# Side-chain swaps in a minibinder against a Streptomyces peptidoglycan-binding protein

The target was a peptidoglycan-binding protein from Streptomyces, possibly a single domain of it. The site spanned helices and loops, mixing leucines and aromatic rings with charged side chains. All structures and binding effects described here were computed, not measured.

Target sequence: MRHLAKTVLGITLATVVAVGTAATAHSAERQAEPRAAAAGPCSPGVVVPSTTEYDGIPGPNFWKLVQCLGAQGGYTGPIDGVLGYNSWMGVQKRLDSLLFYTPPTYTGSGDVETWKGLQRYAGHYGTYEGPVDGYPGVNTYKGLAYALNERIALRHP

Starting 87-residue minibinder: MSILELSRRLYRFYEQFVADPEQDPDRLYRDLYNAYRDYKRSASGSSAVRRLLSRLERLLREFRRARDPKSRLRVLEQIVRAVVAEI

In silico complex, binder last:
């Protein structure tokens, strides 16, 4: 199962052929439109790079990247920077699959245990060196922004 | 070695195992044990630390006895979760 979680990034959907268009009657351009829509905003080349990774003040792009982390845990709703129950469920499930979430149940909220999981994620994949206390400060946001950029926004197809 | 550093080392071994489950299990066991030993050498004598060390010793024995990659993965996940829960 853990191998399948790693291969989820294979969502490059190289197999999603509703892609590539040419300017001619070959209409590759029309196929690209459905492919792009099917790929969604968290696919490689669509996710906006972080705009907050170095200032520790989370903005809309930061929260969209957190939702993209949630998409790796099964979130299928809009990537709009507004996290509700379904976004947080996805985040918690993804953190659990990475062994960073420790509670036995999911709450669907950005609670203390979820932020501990995000701090562990930021410590492993990013630059966070502070305590895993579940209370995000400037250093949590900096470290997490770095991690989200490395793992989601800046990974190239 | 701090609990945070132990967690980071063990997680890296977990990632390497996920990427290559057919790697030499005796070498992986040695790496896991060495990380545990390095932590144990500098760890406090608190009851929480003693409980963690006892749990890790049991899990390391289970890892060594595991017969296939799926069983090794399951035990390795338990090792990582045990340490993650303490940070």
């Amino acid at each position: 199962m853990r191998h399948l979680a790693k291969t989820v990034l294979g969502i490059t959907l190289a197999t999603v052929v509703a892609v590539g268009t040419a300017a001619t009657a070959h209409s590759a351009e029309r196929q690209a439109e459905p492919r792009a829509a099917a790929a969604g905003p968290c696919s490689p080349g669509v996710v906006v790079p972080s705009t907050t990774e170095y200032d520790g003040i989370p903005g809309p792009n930061f929260w969209k990247l957190v939702q993209c982390l949630g998409a790796q845990g099964g979130y299928t709703g809009p990537i709009d920077g507004v996290l509700g129950y379904n976004s947080w469920m996805g985040v918690q499930k993804r953190l659990d699959s990475l062994l960073f979430y420790t509670p036995p149940t999911y709450t669907g909220s950005g609670d203390v245990e979820t932020w501990k999981g995000l701090q562990r994620y930021a410590g492993h994949y990013g630059t966070y060196e502070g305590p895993v206390d579940g209370y995000p400060g400037v250093n949590t946001y900096k470290g997490l922004a770095y991690a989200l950029n490395e793992r989601i926004a800046l990974r190239h197809p | 070695m701090s609990i945070l550093e132990l967690s980071r080392r063990l997680y890296r071994f977990y990632e390497q195992f996920v990427a290559d489950p057919e790697q030499d299990p005796d070498r992986l066991y040695r790496d896991l044990y060495n990380a545990y030993r390095d932590y144990k050498r500098s760890a406090s004598g608190s009851s929480a630390v003693r409980r963690l060390l006892s749990r890790l010793e049991r899990l390391l024995r289970e890892f060594r006895r595991a017969r296939d990659p799926k069983s090794r993965l399951r035990v390795l996940e338990q090792i990582v979760r045990a340490v993650v829960a303490e940070i």

The binder used helices 1 and 4 to meet two stretches of the target, Asp96 to Thr102 and Arg120 to Val132. Each mutant was made from and compared with the reference, the best design so far, which was initially the starting sequence. Swaps were carried forward only when a mutant became the reference.

## Mutant 1

The swaps were Tyr14→Asp, Val18→Glu and Leu73→Gln. Only Tyr14, on helix 1, had a steady partner, the target's Leu99. With these swaps, binding was predicted to be far poorer. No reliable pose emerged, perhaps because a small, charged aspartate could not cover leucine as the ring had.

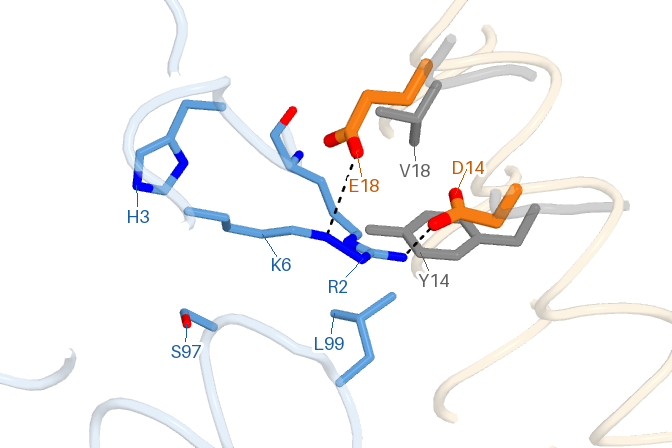
Val18→Glu and Tyr14→Asp near target Ser97 and Leu99, with old side chains gray, new ones orange and target residues blue. Each close-up shows one of several predicted models, with close polar atoms joined by dashes; only those that persist from model to model count as bonds in the text.

## Mutant 2

Tyr14→Asp came with Arg81→Ala and Ile87→Leu. Arg81, on helix 4, had formed a salt bridge with target Asp96, hydrogen-bonded to the Asp96 and Tyr101 backbones, and shared Leu99 with Tyr14. The terminal Ile87 had touched target Val132. The swaps severely compromised predicted affinity. The binder could not be placed confidently, and alanine's inability to replace arginine's polar bonds was one plausible cause.

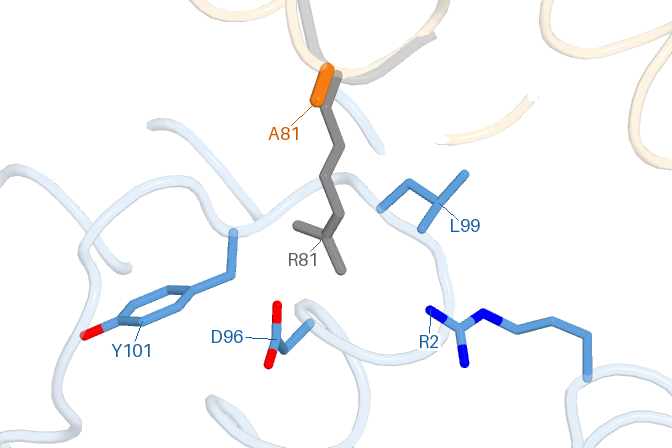
Arg81→Ala beside target Asp96, Leu99 and Tyr101.

## Mutant 3

Tyr14→Lys and Arg81→Ser changed two partners of target Leu99, while Glu15→Lys changed a helix 1 residue hydrogen-bonded to target His124 and Tyr125. Modeling suggested much looser binding than the reference's. There was no dependable pose, possibly because contacts with both stretches were disturbed at once.

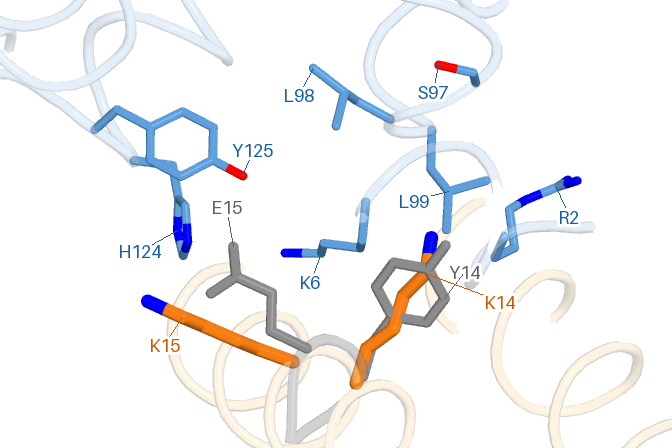
Glu15→Lys and Tyr14→Lys with target Leu99, His124 and Tyr125.

## Mutant 4

This mutant combined Tyr11→Thr, Tyr14→Ile and Glu77→Val. Tyr11, on helix 1, had rested against target Leu98, Phe100 and His124 and hydrogen-bonded to the Leu98 backbone. Tyr14 and helix 4's Glu77 had touched Leu99. With these changes, binding was expected to be much poorer. The pose was uncertain, but threonine was probably too short to reach all of Tyr11's partners.

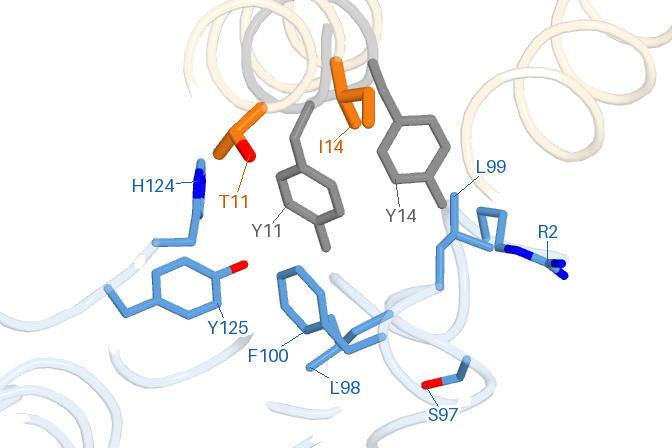
Tyr11→Thr and Tyr14→Ile with target Leu98, Leu99, Phe100 and His124.

## Mutant 5

The swaps were Lys70→Glu, Glu77→Lys and Ile87→Ala. Lys70, on helix 4, had no steady contact, whereas Glu77 had met target Leu99 and Ile87 had met Val132. The combination sharply reduced predicted affinity, leaving no trustworthy pose. Alanine may have offered Val132 too little nonpolar surface, though that swap was not isolated.

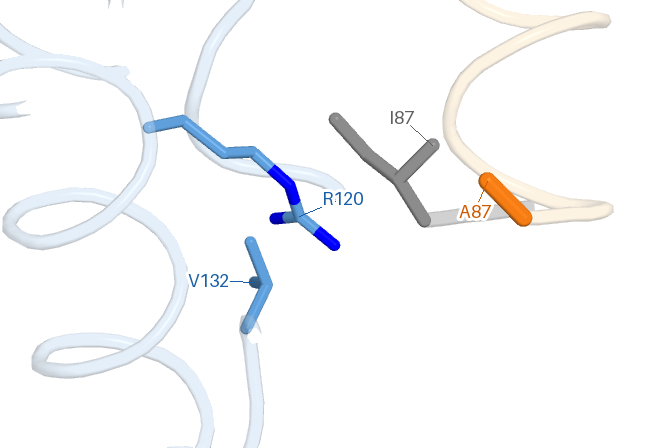
Ile87→Ala near target Arg120 and Val132.

## Mutant 6

Leu73→Ile, Glu77→Asn and Ala85→Gly all lay on helix 4. Leu73 had no regular partner, Glu77 had leaned on target Leu99, and Ala85 had grazed Thr102. The modeled complex suggested far looser binding. Asn77 still met Leu99, Gly85 brushed Thr102 and Arg120, and Ile73 gained no partner, so the contacts did not explain the loss. Glycine might have destabilized the helix.

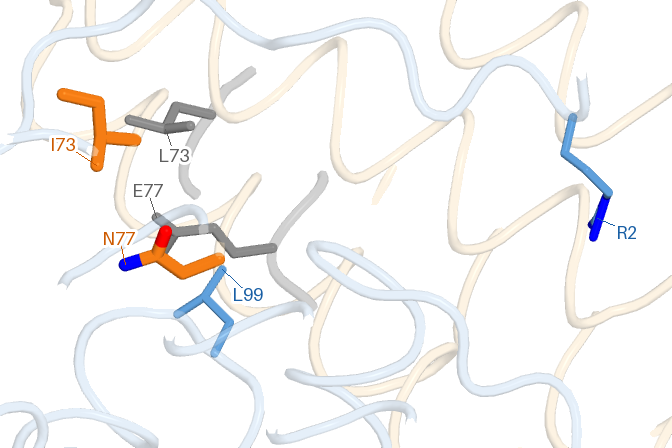
Glu77→Asn and Leu73→Ile with target Arg2 and Leu99.

## Mutant 7

Glu77→Lys, Val84→Ile and Ala85→Arg also fell on helix 4. Val84 had lain against target Arg120 and hydrogen-bonded to it through its own backbone; Glu77 had touched Leu99, and Ala85, faintly, Thr102. With these swaps, predicted binding was far poorer. No convincing pose formed, and the extra bulk at position 84 may have crowded Arg120.

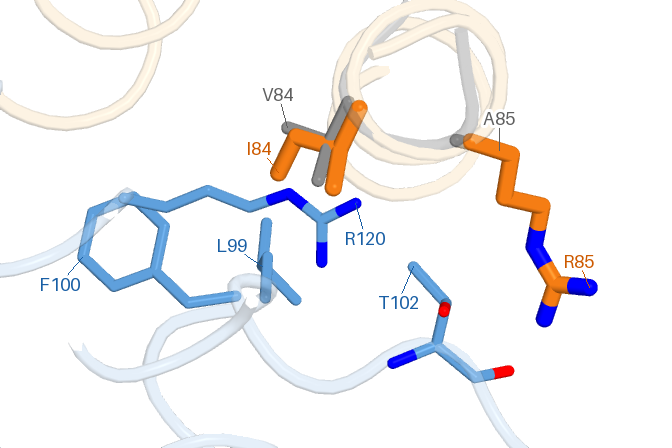
Val84→Ile and Ala85→Arg with target Phe100, Thr102 and Arg120.

## Mutant 8

Tyr11→Trp enlarged the ring lying against target Leu98, Phe100 and His124. Pro21→Leu, in a loop, and Leu73→Phe changed residues without steady contacts. The swaps greatly compromised computed affinity. The binder's placement was unreliable; tryptophan, bulkier and lacking the hydroxyl, may have fitted badly.

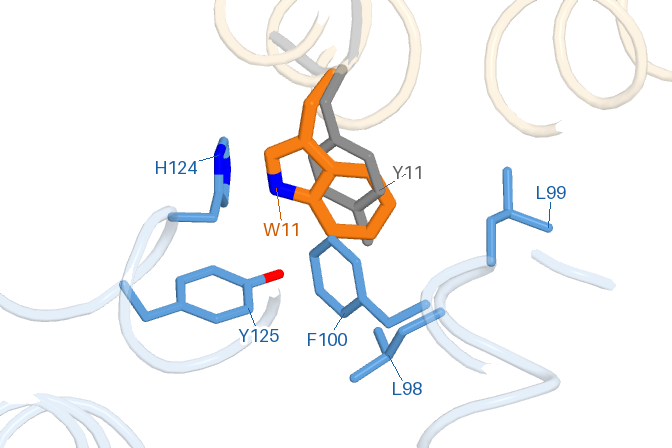
Tyr11→Trp among target Leu98, Phe100 and His124.

## Mutant 9

The swaps were Gln16→Gly on helix 1, Lys70→Glu and Ala85→Arg. Of the old residues, only Ala85 had a partner, lightly touching target Thr102. The modeled complex suggested essentially unchanged binding, and the starting design remained the reference. Arg85 only skimmed Thr102 and Arg120, and the other two gained no contacts, so these positions seemed peripheral.

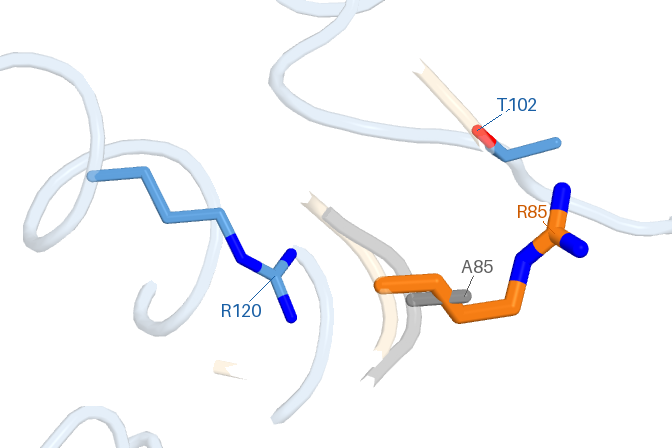
Ala85→Arg near target Thr102 and Arg120.

## Mutant 10

Leu73→Arg, at a position without steady contact, accompanied Arg81→Ile and Val84→Tyr, which replaced the partners of target Asp96 and Arg120, respectively. With these swaps, binding was expected to be far poorer. No firm pose was found. Isoleucine could not form the salt bridge, and tyrosine may have been too large for position 84.

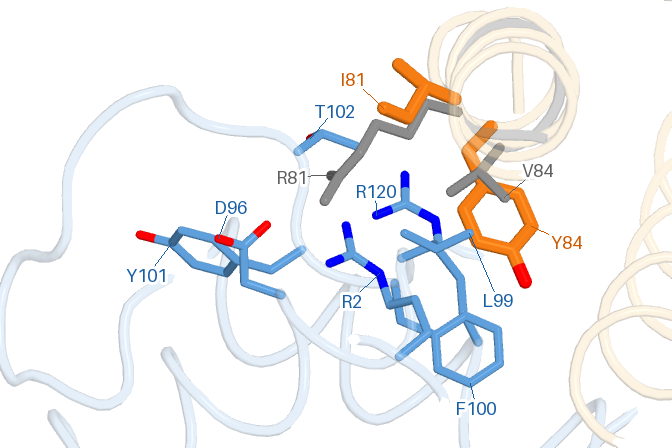
Arg81→Ile and Val84→Tyr with target Asp96, Leu99 and Arg120.

## Mutant 11

This mutant carried Tyr14→Ile, Glu15→Gln and Pro21→His. Tyr14 had covered target Leu99, Glu15 had bonded to His124 and Tyr125, and Pro21 had no lasting contact. The swaps cut predicted affinity sharply, and the pose was unresolved. If position 14 was responsible, hydrophobicity alone did not replace its ring.

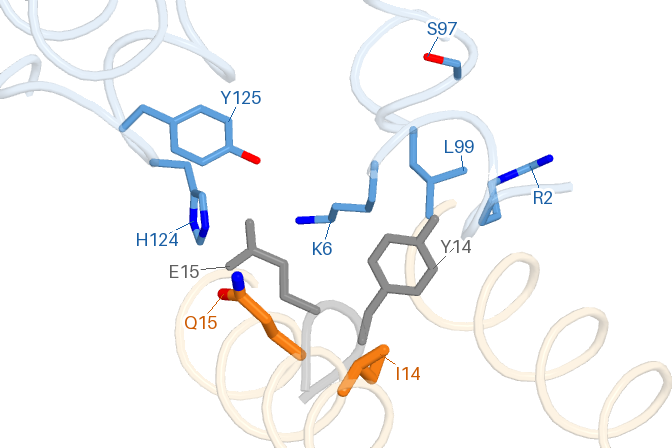
Glu15→Gln and Tyr14→Ile with target Leu99, His124 and Tyr125.

## Mutant 12

Arg8→Gln, Tyr14→Gln and Val18→Thr ran along helix 1. Arg8 had hydrogen-bonded to the backbone of target Tyr128, Tyr14 had met Leu99, and Val18 had no steady partner. Modeling suggested much looser binding, with no credible pose. Every mutant lacking Tyr14 had fared badly, which implicated the ring, although other swaps always came along.

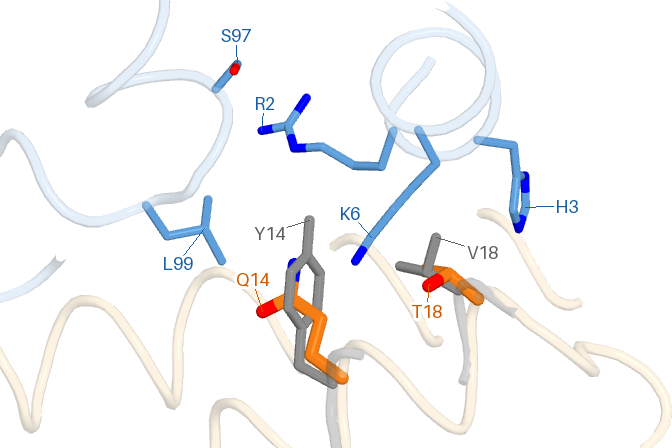
Tyr14→Gln and Val18→Thr near target Ser97 and Leu99.

## Mutant 13

The swaps were Arg12→Lys, Glu15→Leu and Glu77→Ala. Arg12, on helix 1, had grazed target His124, Glu15 had bonded to His124 and Tyr125, and Glu77 had touched Leu99. With all three made, predicted binding was much poorer. The pose was doubtful, perhaps partly because leucine's side chain cannot hydrogen-bond.

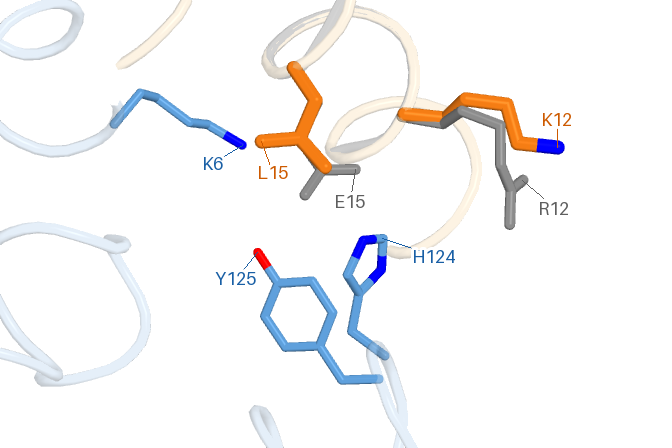
Glu15→Leu and Arg12→Lys with target His124 and Tyr125.

## Mutant 14

Glu15→Leu, opposite target His124 and Tyr125, was now joined by Leu73→Val, which had no steady contact to lose, and Glu77→Asp, beside Leu99. The swaps badly compromised predicted affinity and gave no reliable pose. Lost hydrogen bonds at position 15 or a shorter reach at 77 could each have contributed.

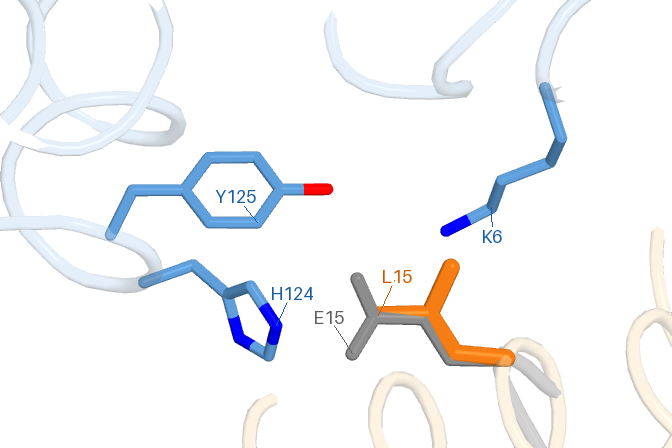
Glu15→Leu near target Lys6, His124 and Tyr125.

## Mutant 15

Glu15→Tyr changed the partner of target His124 and Tyr125, Val84→Phe that of Arg120, and Ile87→Val that of Val132. Modeling suggested far looser binding, without a well-defined pose. All three larger residues tried at position 84 had accompanied large losses, consistent with limited room there.

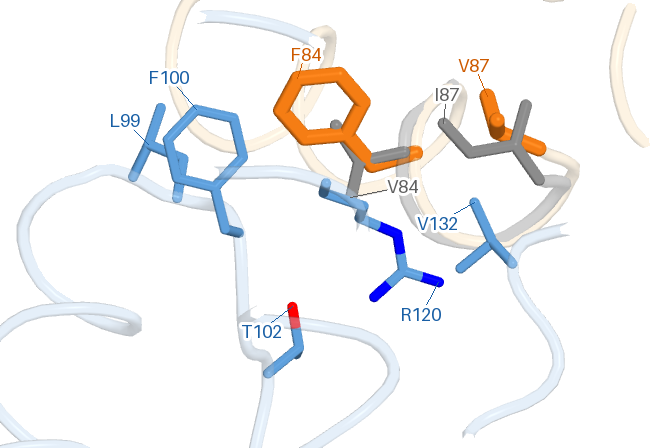
Val84→Phe and Ile87→Val with target Phe100, Arg120 and Val132.

## Mutant 16

The swaps were Glu15→Gln, Glu77→Lys and Ile87→Leu. Glu15 had bonded to target His124 and Tyr125, while Glu77 had rested on Leu99 and Ile87 on Val132. With these swaps, binding was predicted to be far better, and this mutant became the reference.

Gln15 kept only the Tyr125 hydrogen bond, and Lys77 and Leu87 kept their predecessors' partners. Elsewhere on helix 1, Leu4 now met target Glu129, Ser7 hydrogen-bonded to His124, and Tyr11 gained a hydrogen bond to Tyr125 while losing its packing against Leu98. The helix may have settled into a better fit. Each swap had appeared earlier in a much poorer mutant, so its companions apparently mattered, and none could take sole credit.

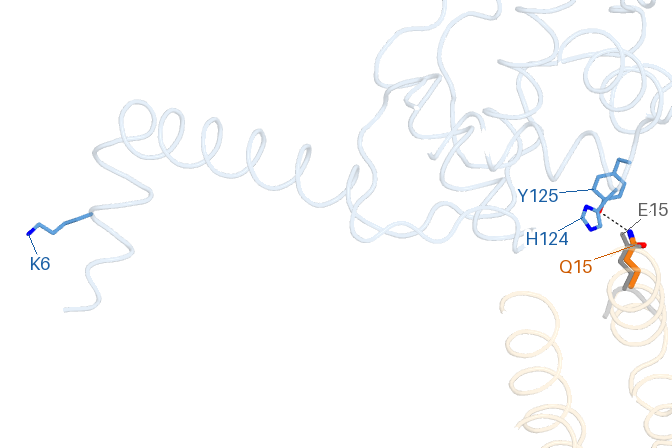
Glu15→Gln with target Lys6, His124 and Tyr125.

## Mutant 17

Gln15→Glu restored the original residue at a position bonded to target Tyr125. Gln23→Met, in a loop, and Lys70→Glu changed residues without steady contacts. The swaps boosted predicted affinity, and all three were kept.

Glu15 retained the hydrogen bond and also lay against Tyr125, while Met23 and Glu70 found no regular partners. A carboxylate may accept that bond more strongly than an amide, though indirect effects of the other swaps could not be excluded. The result also suggested that glutamine had not been essential to the previous gain.

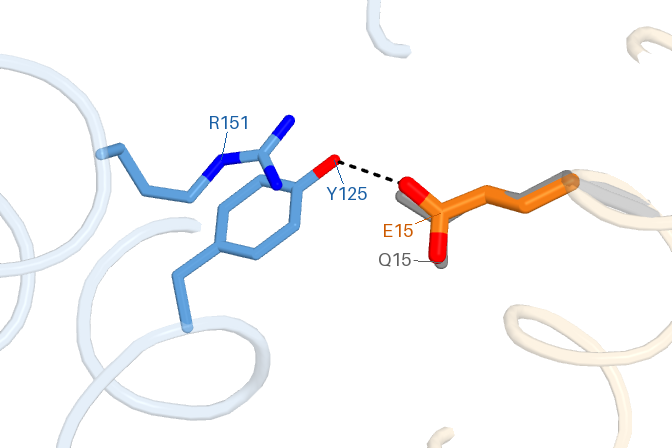
Gln15→Glu beside target Tyr125 and Arg151.

## What this target wants from a binder

Mutant 17 was the best design overall, with a confidently modeled interface and far better predicted binding than the start. Its net swaps were Gln23→Met, Lys70→Glu, Glu77→Lys and Ile87→Leu.

Final sequence: MSILELSRRLYRFYEQFVADPEMDPDRLYRDLYNAYRDYKRSASGSSAVRRLLSRLERLLREFRRARDPESRLRVLKQIVRAVVAEL

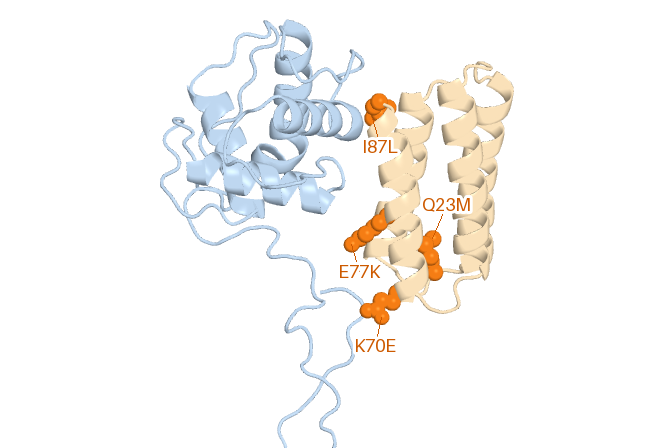
The final complex, with the target pale blue, the binder pale orange and side chains differing from the start as orange spheres.

The predictions favored surrounding target Leu99 with the binder's Tyr14, Val80 and the long aliphatic stems of Lys77 and Arg81. Arg81 also supplied a salt bridge to target Asp96 and a hydrogen bond to Thr102. A compact valine at binder position 84 suited target Phe100 and Arg120, and a leucine at 87 suited Val132.

On helix 1, they favored Tyr11, its ring among target Phe100, His124 and Tyr125, with hydrogen bonds to Tyr125 and the Leu98 backbone. Polar residues flanked it: glutamate or glutamine at 15 for target Tyr125, Ser7 for His124, and Arg8 for the Gly123 backbone and Glu129, which Leu4 also touched.

They disfavored mutants that replaced Tyr11, Tyr14 or Arg81, enlarged Val84, shortened residue 77 or 87, or put leucine, lysine or tyrosine at 15. Because swaps always came in threes, each of these preferences remained an inference.